# Side-chain changes in a minibinder for ribonuclease VapC

The target is ribonuclease VapC from Actinomycetes.

Target sequence: MTEAVLLDTSAVIALPRPEELSLDAPAAISSITLAELAAGVHGAARPRDRASRLVRLQRVEARMVCLPFTPEAARMYGQLYAMVLDGGRQPRGRRMDLLIAAVAAIHRIPLVTRNGADFTDLAPLVKVIALPALPTAD

Starting binder sequence: FSEEDKKKYEKKFEKADKKFGDNFEKLLKLVQEFVNAAINKKFSGEEYKKFKKEFLDKIDEIFEQ

Here is the predicted structure of the unmutated complex.
């Protein structure tokens, strides 16, 4: 992959394998994903889990670009919200996904996710690279 | 992606901008506050769930008015 991509939280927690997606180009995350990773460190019940989540957070901070949520992203969120409503669906259950998708859309980079089915109705505004779900997938 | 499809989505975007007006500034501030709090506070798992739910409910209030 020679263009940048934005990984959602599912793709950061379980990074793509080379056979799934080669990350030769820069990888980005939204500040929303960074926030969720940080909260996960403090919310871990076991010290081993907290330690492993902290290592992951540190790796992400060292290797990935964190894209902020900007006024342009806020307007894009509204556009995605309206598009979901026009498609006869409810945005209420998808607010975090729509926030992250808005960041990808304003930067015109693909969204990489292990939950690709959750984003199919956002094309063509959001290019989606779907990774296989982890072992609990249908 | 055809030129007709691009024009269709541009029209929908213009309609959304008019419908939601200046609520985008409210969303921006709310998200920035969420991100800052989630990164800097040491929420327990239960505290974070409650905080996240309140955040998401406030987003709904902005857009369901």
């Amino acid at each position: 992959m020679t263009e940048a991509v934005l990984l959602d939280t599912s793709a950061v927690i379980a990074l793509p394998r080379p056979e799934e997606l080669s990350l030769d180009a820069p990888a980005a995350i939204s500040s929303i994903t960074l926030a969720e990773l940080a909260a996960g460190v403090h919310g871990a019940a076991r010290p081993r889990d907290r330690a492993s989540r902290l290592v992951r957070l540190q790796r992400v901070e060292a290797r990935m670009v964190c894209l902020p949520f900007t006024p342009e992203a806020a307007r894009m969120y509204g556009q995605l919200y309206a598009m979901v409503l026009d498609g006869g669906r409810q945005p209420r259950g998808r607010r975090m996904d729509l926030l992250i998708a808005a960041v990808a859309a304003i930067h015109r980079i693909p969204l990489v996710t292990r939950n690709g089915a959750d984003f199919t109705d956002l094309a063509p505004l959001v290019k989606v690279i779907a990774l296989p779900a982890l072992p609990t997938a249908d | 992606f055809s030129e007709e499809d691009k024009k269709k989505y541009e029209k929908k975007f213009e309609k959304a901008d008019k419908k939601f007006g200046d609520n985008f500034e409210k969303l921006l501030k709310l998200v920035q506050e969420f991100v800052n709090a989630a990164i800097n506070k040491k929420f327990s798992g239960e505290e974070y769930k409650k905080f996240k739910k309140e955040f998401l409910d406030k987003i709904d209030e902005i857009f369901e008015q």

All structures and outcomes here come from computed predictions, not from measurements of binding.

## Val31→Leu and Glu64→Ala

With Val31→Leu in the binder's second helix and Glu64→Ala in its third, predicted affinity falls sharply, and the starting design remains the running best. Leu31 meets the same target residues as valine (Ile32, Phe69 and Leu99), but binder Val35 loses contact with Ile32, perhaps because the larger neighbor crowds the site. Ala64 gives up a salt bridge to target Arg92. Either change could account for the drop.

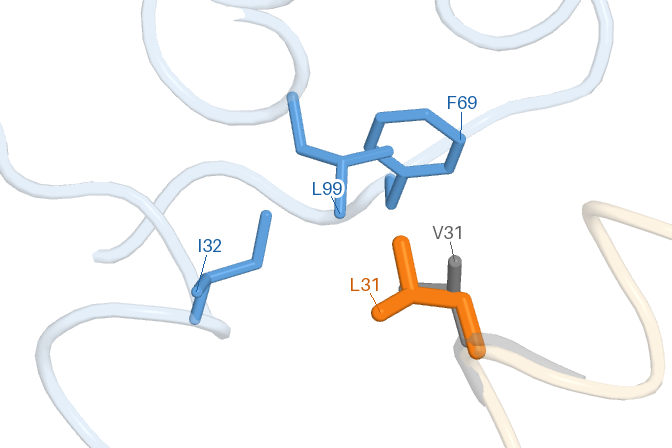
Val31→Leu beside target Ile32, Phe69 and Leu99, with the old side chain gray, the new one orange and target residues blue. Dashes in these pictures mark polar contacts in a single prediction; the text counts only contacts that most of the models share.

## Asp17→Glu and Lys42→Arg

This variant pairs Asp17→Glu in the first helix with Lys42→Arg in a loop. It scores level with the running best and is not kept. Asp17 only grazes target Arg75 and Gln79, and glutamate finds no lasting partner. Arg42 rests against target His42 as lysine does. Both charges are preserved, which may explain the tolerance.

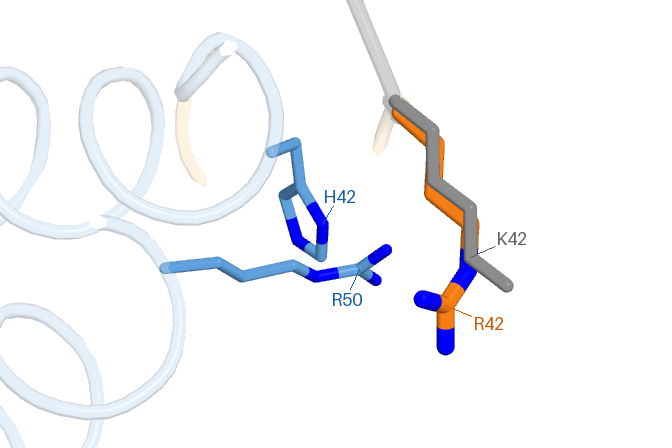
Lys42→Arg with target His42 and Arg50.

## Phe34→Leu and Leu56→His

Combining Phe34→Leu in the second helix with Leu56→His in the third is expected to give a much weaker binder, so both are dropped. Leu34 still reaches target Met96, and His56 still lies against target Arg95 and hydrogen-bonds to it. The losses appear elsewhere: binder Val35 parts from target Ile32, binder Ile39 from target Ala35, and binder Lys52 loses its salt bridge to target Glu36. A smaller side chain at 34 or a polar ring at 56 may shift how the helices sit.

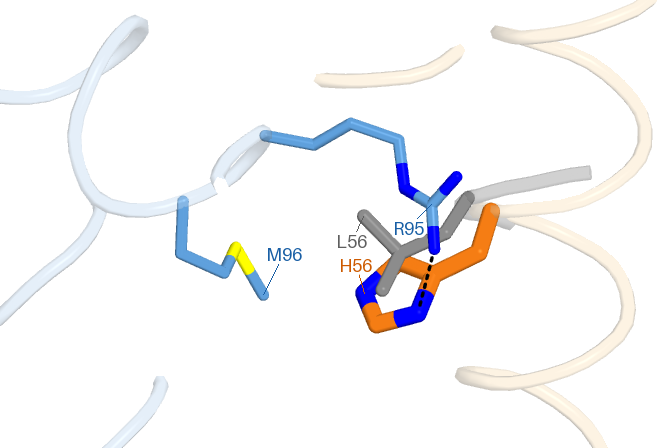
Leu56→His with target Arg95 and Met96.

## Phe55→Val and Asp57→Glu

Predicted affinity holds steady with Phe55→Val and Asp57→Glu, both in the third helix, and the running best stands. Valine no longer reaches target Leu99, while either acid at 57 only brushes target Arg95. The contact between the phenyl ring and Leu99 therefore seems dispensable.

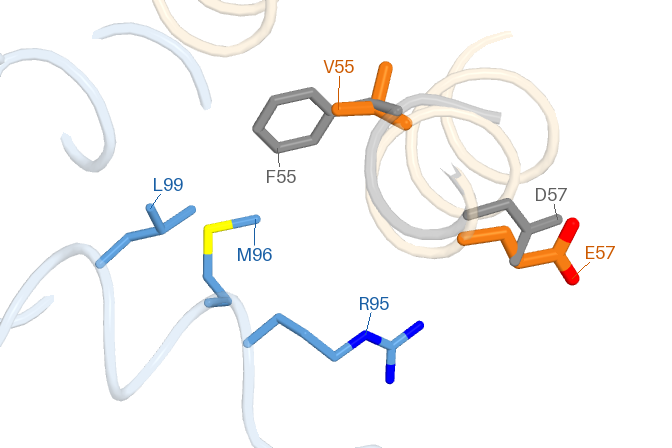
Phe55→Val and Asp57→Glu with target Arg95, Met96 and Leu99.

## Leu28→Ala and Phe63→Met

The variant carrying Leu28→Ala in the second helix and Phe63→Met in the third scores above the running best and replaces it. Ala28 stays against target Thr70 and Pro71 but lets go of Phe69, and Met63 takes over the contacts with target Tyr77 and Tyr81. Binder Glu25 now reaches target Pro71, while binder Phe20, Leu27 and Ile59 lose target Tyr81, Phe69 and Arg95, respectively.

The contacts alone do not explain the gain. A small alanine may let the helix settle closer, or flexible methionine may fit the tyrosines better, but neither change is tested alone.

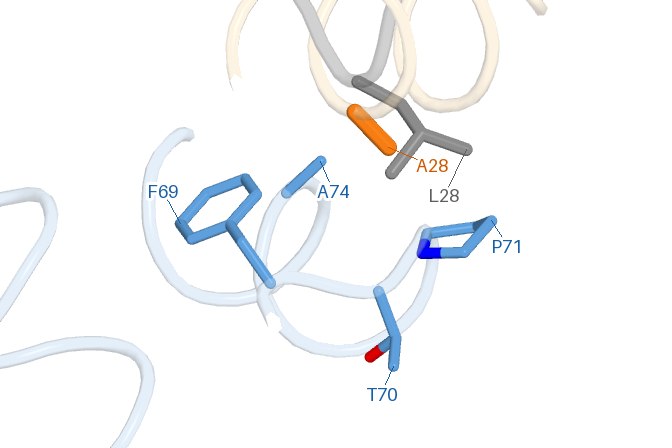
Leu28→Ala with target Phe69, Thr70, Pro71 and Ala74.

## Lys41→Glu and Asp60→Glu

Lys41→Glu in the second helix and Asp60→Glu in the third leave predicted affinity about where it is, and neither is carried forward. Glu41 skims target His42, where lysine has no stable contact. At 60, the longer acid trades a salt bridge with target Arg95 for a hydrogen bond and close contact with target Tyr81. One polar interaction may simply compensate for the other.

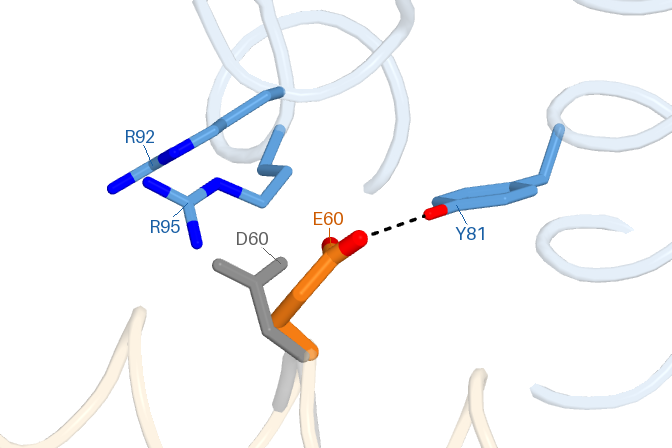
Asp60→Glu with target Tyr81, Arg92 and Arg95.

## Leu56→Met and Met63→Ile

With Leu56→Met and Met63→Ile in the third helix, the variant scores on a par with the running best and is set aside. Met56 preserves the contacts with target Arg95 and Met96, including a backbone hydrogen bond to Arg95 that needs no particular side chain. Ile63 keeps target Tyr77 and Tyr81 and adds Gly78, and binder Glu64 gains a hydrogen bond to Tyr81. Both positions seem to accept similar nonpolar side chains, and the extra contacts bring no evident benefit.

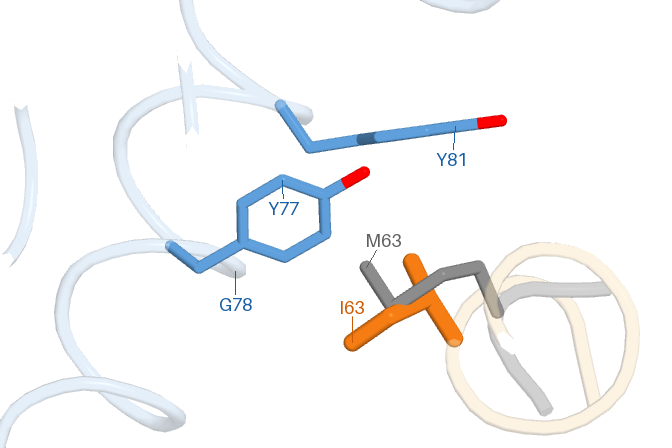
Met63→Ile with target Tyr77, Gly78 and Tyr81.

## Phe24→Tyr

On its own, Phe24→Tyr in the second helix makes no appreciable difference to predicted affinity, so phenylalanine stays. Either ring lies against target Ala74 and Arg75. The added hydroxyl forms no hydrogen bond with the target, suggesting that this site mainly uses the nonpolar surface.

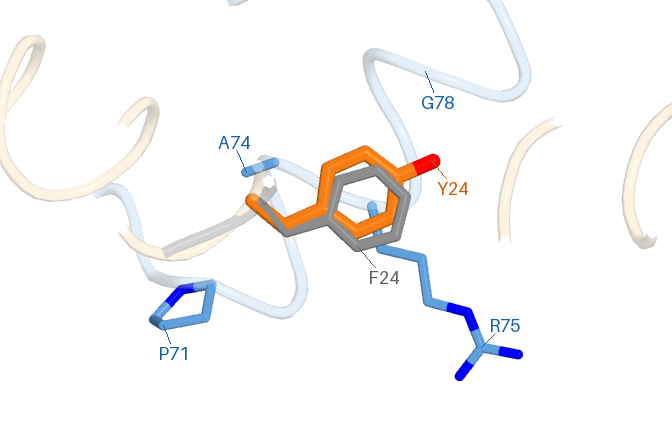
Phe24→Tyr with target Pro71, Ala74, Arg75 and Gly78.

## Gln32→Val

A variant with only Gln32→Val, in the second helix, is expected to bind about as well as the running best and is not adopted. Glutamine donates a hydrogen bond to the backbone of target Phe69, whereas valine makes only glancing contact with that residue. The bond appears to be worth little, possibly because water can satisfy the same groups.

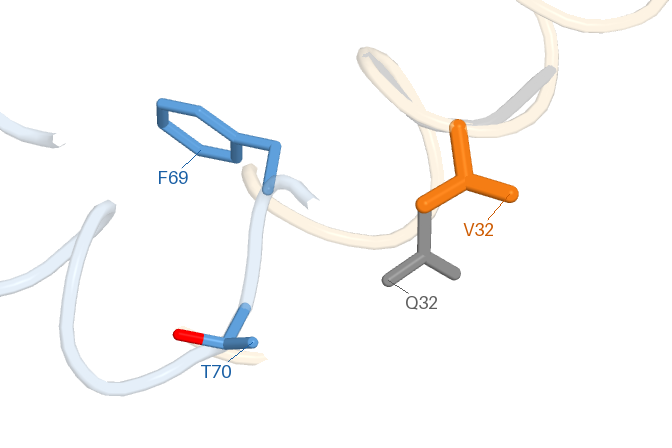
Gln32→Val with target Phe69 and Thr70.

## Lys12→Leu

Predicted affinity rises with Lys12→Leu in the first helix, and this variant becomes the running best. Lysine forms a salt bridge with target Asp86. Leucine instead nestles against target Ala82, Met83 and Asp86, and binder Phe20 regains target Tyr81. As the only change, it takes the credit. Covering the nonpolar alanine and methionine probably outweighs an ion pair whose charges are also well served by water.

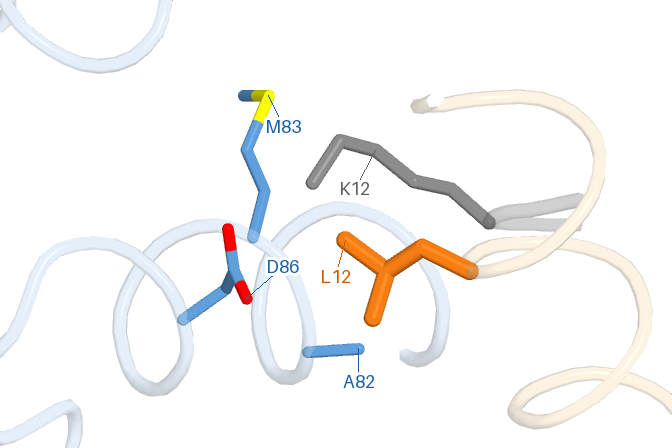
Lys12→Leu with target Ala82, Met83 and Asp86.

## Asp17→Lys and Asp57→Asn

Together, Asp17→Lys in the first helix and Asp57→Asn in the third score below the running best and are discarded. In the running best, Asp17 has come to form a salt bridge with target Arg75 and a hydrogen bond with target Gln79. Lysine loses both and brings a positive charge near the arginine. Binder Tyr9 and Phe13 also lose target Met83, although binder Lys15 gains a salt bridge to target Asp86. Residue 57 stays at the fringe of target Arg95, so the charge reversal at 17 is the likelier cause.

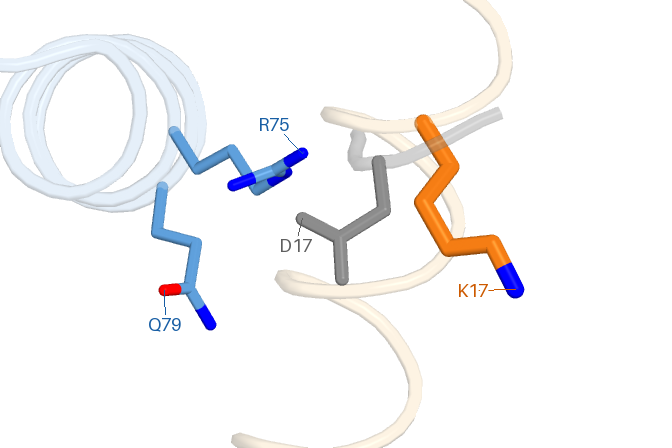
Asp17→Lys with target Arg75 and Gln79.

## Phe13→Asn and Gln32→Val

Phe13→Asn in the first helix, joined by Gln32→Val in the second, is expected to make a weaker binder, and the running best is unchanged. Phe13 spans target Gln79, Met83 and Leu125, but the small, polar asparagine retains only Gln79. Binder Tyr9 shifts from target Met83 to Leu125, and binder Asp17 loses its hydrogen bond to Gln79. Val32 again forfeits the bond to target Phe69. Since that change is neutral when tried alone, the fall probably reflects the lost nonpolar cover at 13.

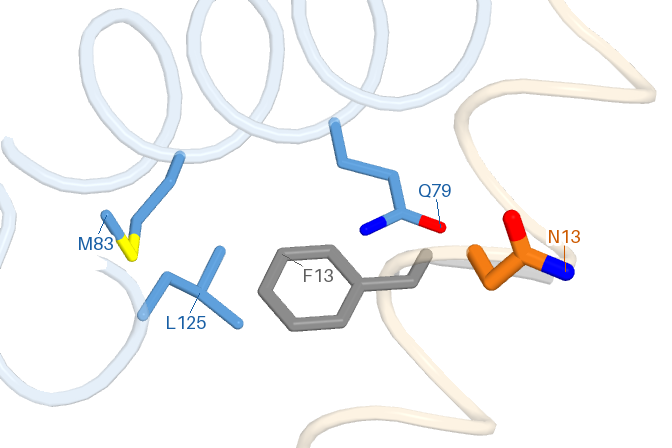
Phe13→Asn with target Gln79, Met83 and Leu125.

## Phe24→Leu and Leu27→Phe

Moving a ring along the second helix through Phe24→Leu and Leu27→Phe yields a near tie with the running best, which stays in place. Leu24 maintains contact with target Ala74 and Arg75. Phe27 keeps target Ala74 and Tyr77 and extends to Phe69 and Leu99. Meanwhile, binder Phe20 exchanges target Tyr81 for Ala74, and binder Ile59 loses Tyr77, so gains and losses may cancel.

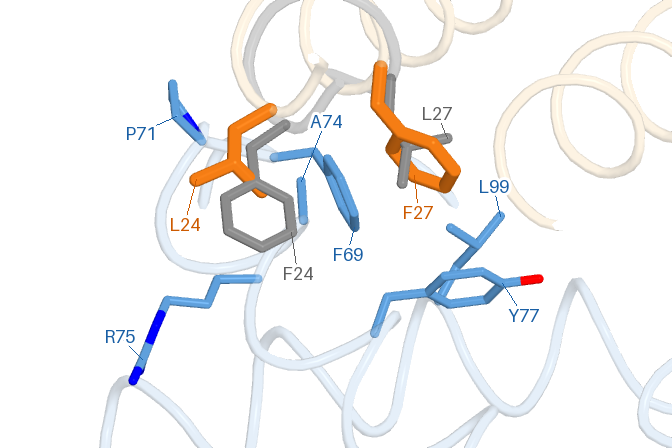
Leu27→Phe and Phe24→Leu with target Phe69, Pro71, Ala74, Arg75, Tyr77 and Leu99.

## Lys42→Met and Phe55→Tyr

When the loop change Lys42→Met accompanies Phe55→Tyr in the third helix, predicted affinity falls, and neither is kept. Met42 still leans on target His42 but carries no charge. Tyr55 makes only faint contact with target Leu99, and binder Phe20 loses target Tyr81. The weaker Leu99 contact is an unlikely explanation, because the earlier Val55 variant loses it without penalty. The cost may instead lie in accommodating the hydroxyl or in removing the charge at 42.

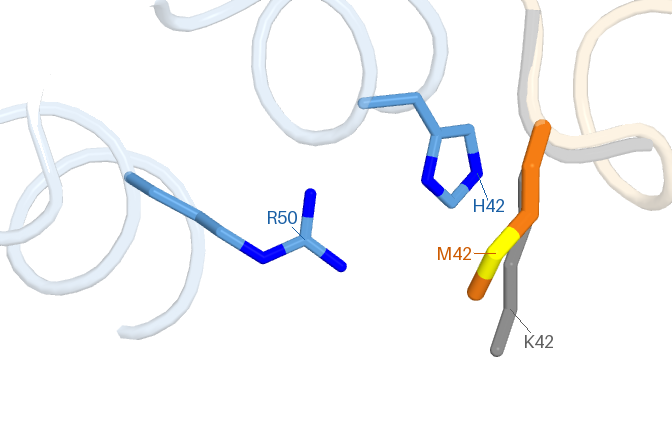
Lys42→Met with target His42 and Arg50.

## Ile39→Val

Ile39→Val in the second helix scores much the same as the running best, so isoleucine is retained. Isoleucine sits snugly against target Leu34, Ala35 and Ala38, while valine, one carbon smaller, only just reaches them. Tight packing here appears to contribute little.

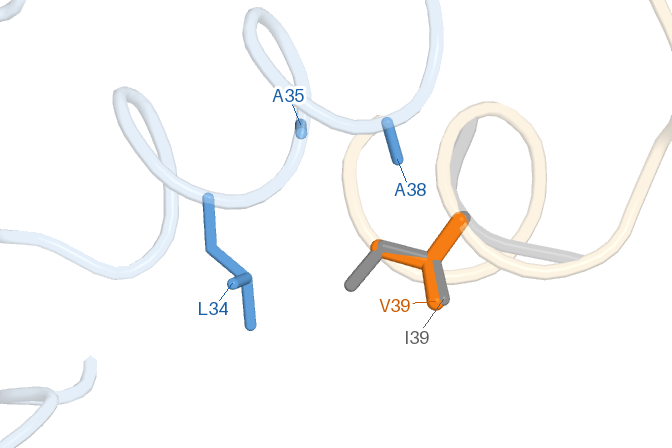
Ile39→Val with target Leu34, Ala35 and Ala38.

## Phe1→His and Gly21→Ile

With Phe1→His at the N terminus and Gly21→Ile in the first helix, the variant is expected to be a stronger binder and becomes the running best. His1 gives up phenylalanine's contact with target Pro124, and neither residue at 21 engages the target consistently, so the contacts do not explain the result. Replacing a flexible glycine might steady the helix, but the two changes cannot be separated.

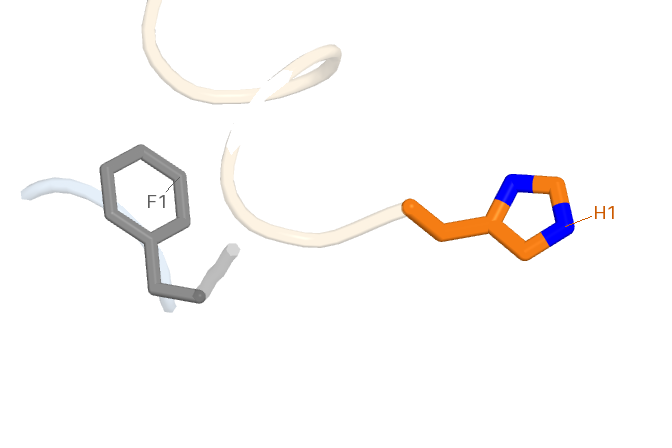
Phe1→His, with the old binder laid onto the new pose and no target residue near enough to be drawn.

## The resulting design and what the target favors

The overall best carries Phe1→His, Lys12→Leu, Gly21→Ile, Leu28→Ala and Phe63→Met. It scores far above the starting design, and its interface is predicted with confidence.

Final binder sequence: HSEEDKKKYEKLFEKADKKFIDNFEKLAKLVQEFVNAAINKKFSGEEYKKFKKEFLDKIDEIMEQ

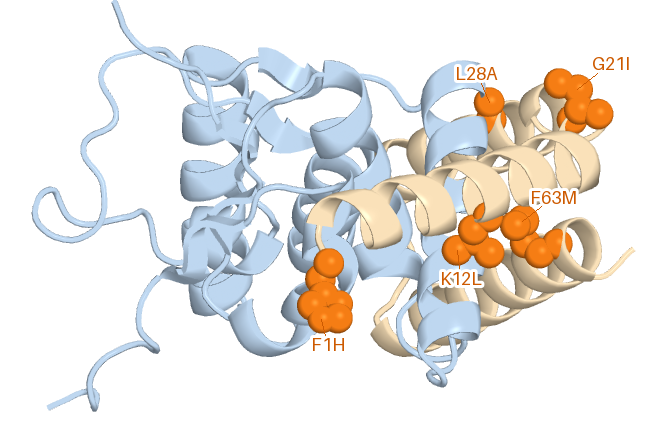
The whole final complex, with the target pale blue, the binder pale orange and side chains that differ from the start as orange spheres.

The predictions favor a largely nonpolar face spread over all three binder helices. The clearest evidence concerns the first helix, where Leu12 and Phe13 cover the patch around target Met83. Leucine is preferred to lysine at 12, and a large nonpolar residue appears to suit 13. An acid at 17 complements target Arg75.

On the second helix, the predictions support keeping compact valines at 31 and 35 against target Ile32, and Phe34 against target Met96. Position 24 accepts phenylalanine or tyrosine, or leucine when 27 is phenylalanine. Alanine at 28, beside target Pro71, is favored together with methionine at 63, beside target Tyr77 and Tyr81. On the third helix, leucine or methionine suits 56, and the best design retains salt bridges from binder Lys52, Asp60 and Glu64 to target Glu36, Arg95 and Arg92, respectively. Valine is tolerated at binder positions 32, 39 and 55, while His1 and Ile21 are favored as a pair despite lacking stable target contacts.

The predictions argue against a positive charge at binder position 17 and a small polar residue at 13. They also disfavor Met42 with Tyr55 and, most strongly, Leu31 with Ala64 and Leu34 with His56, although the responsible change within each of these pairs is unresolved.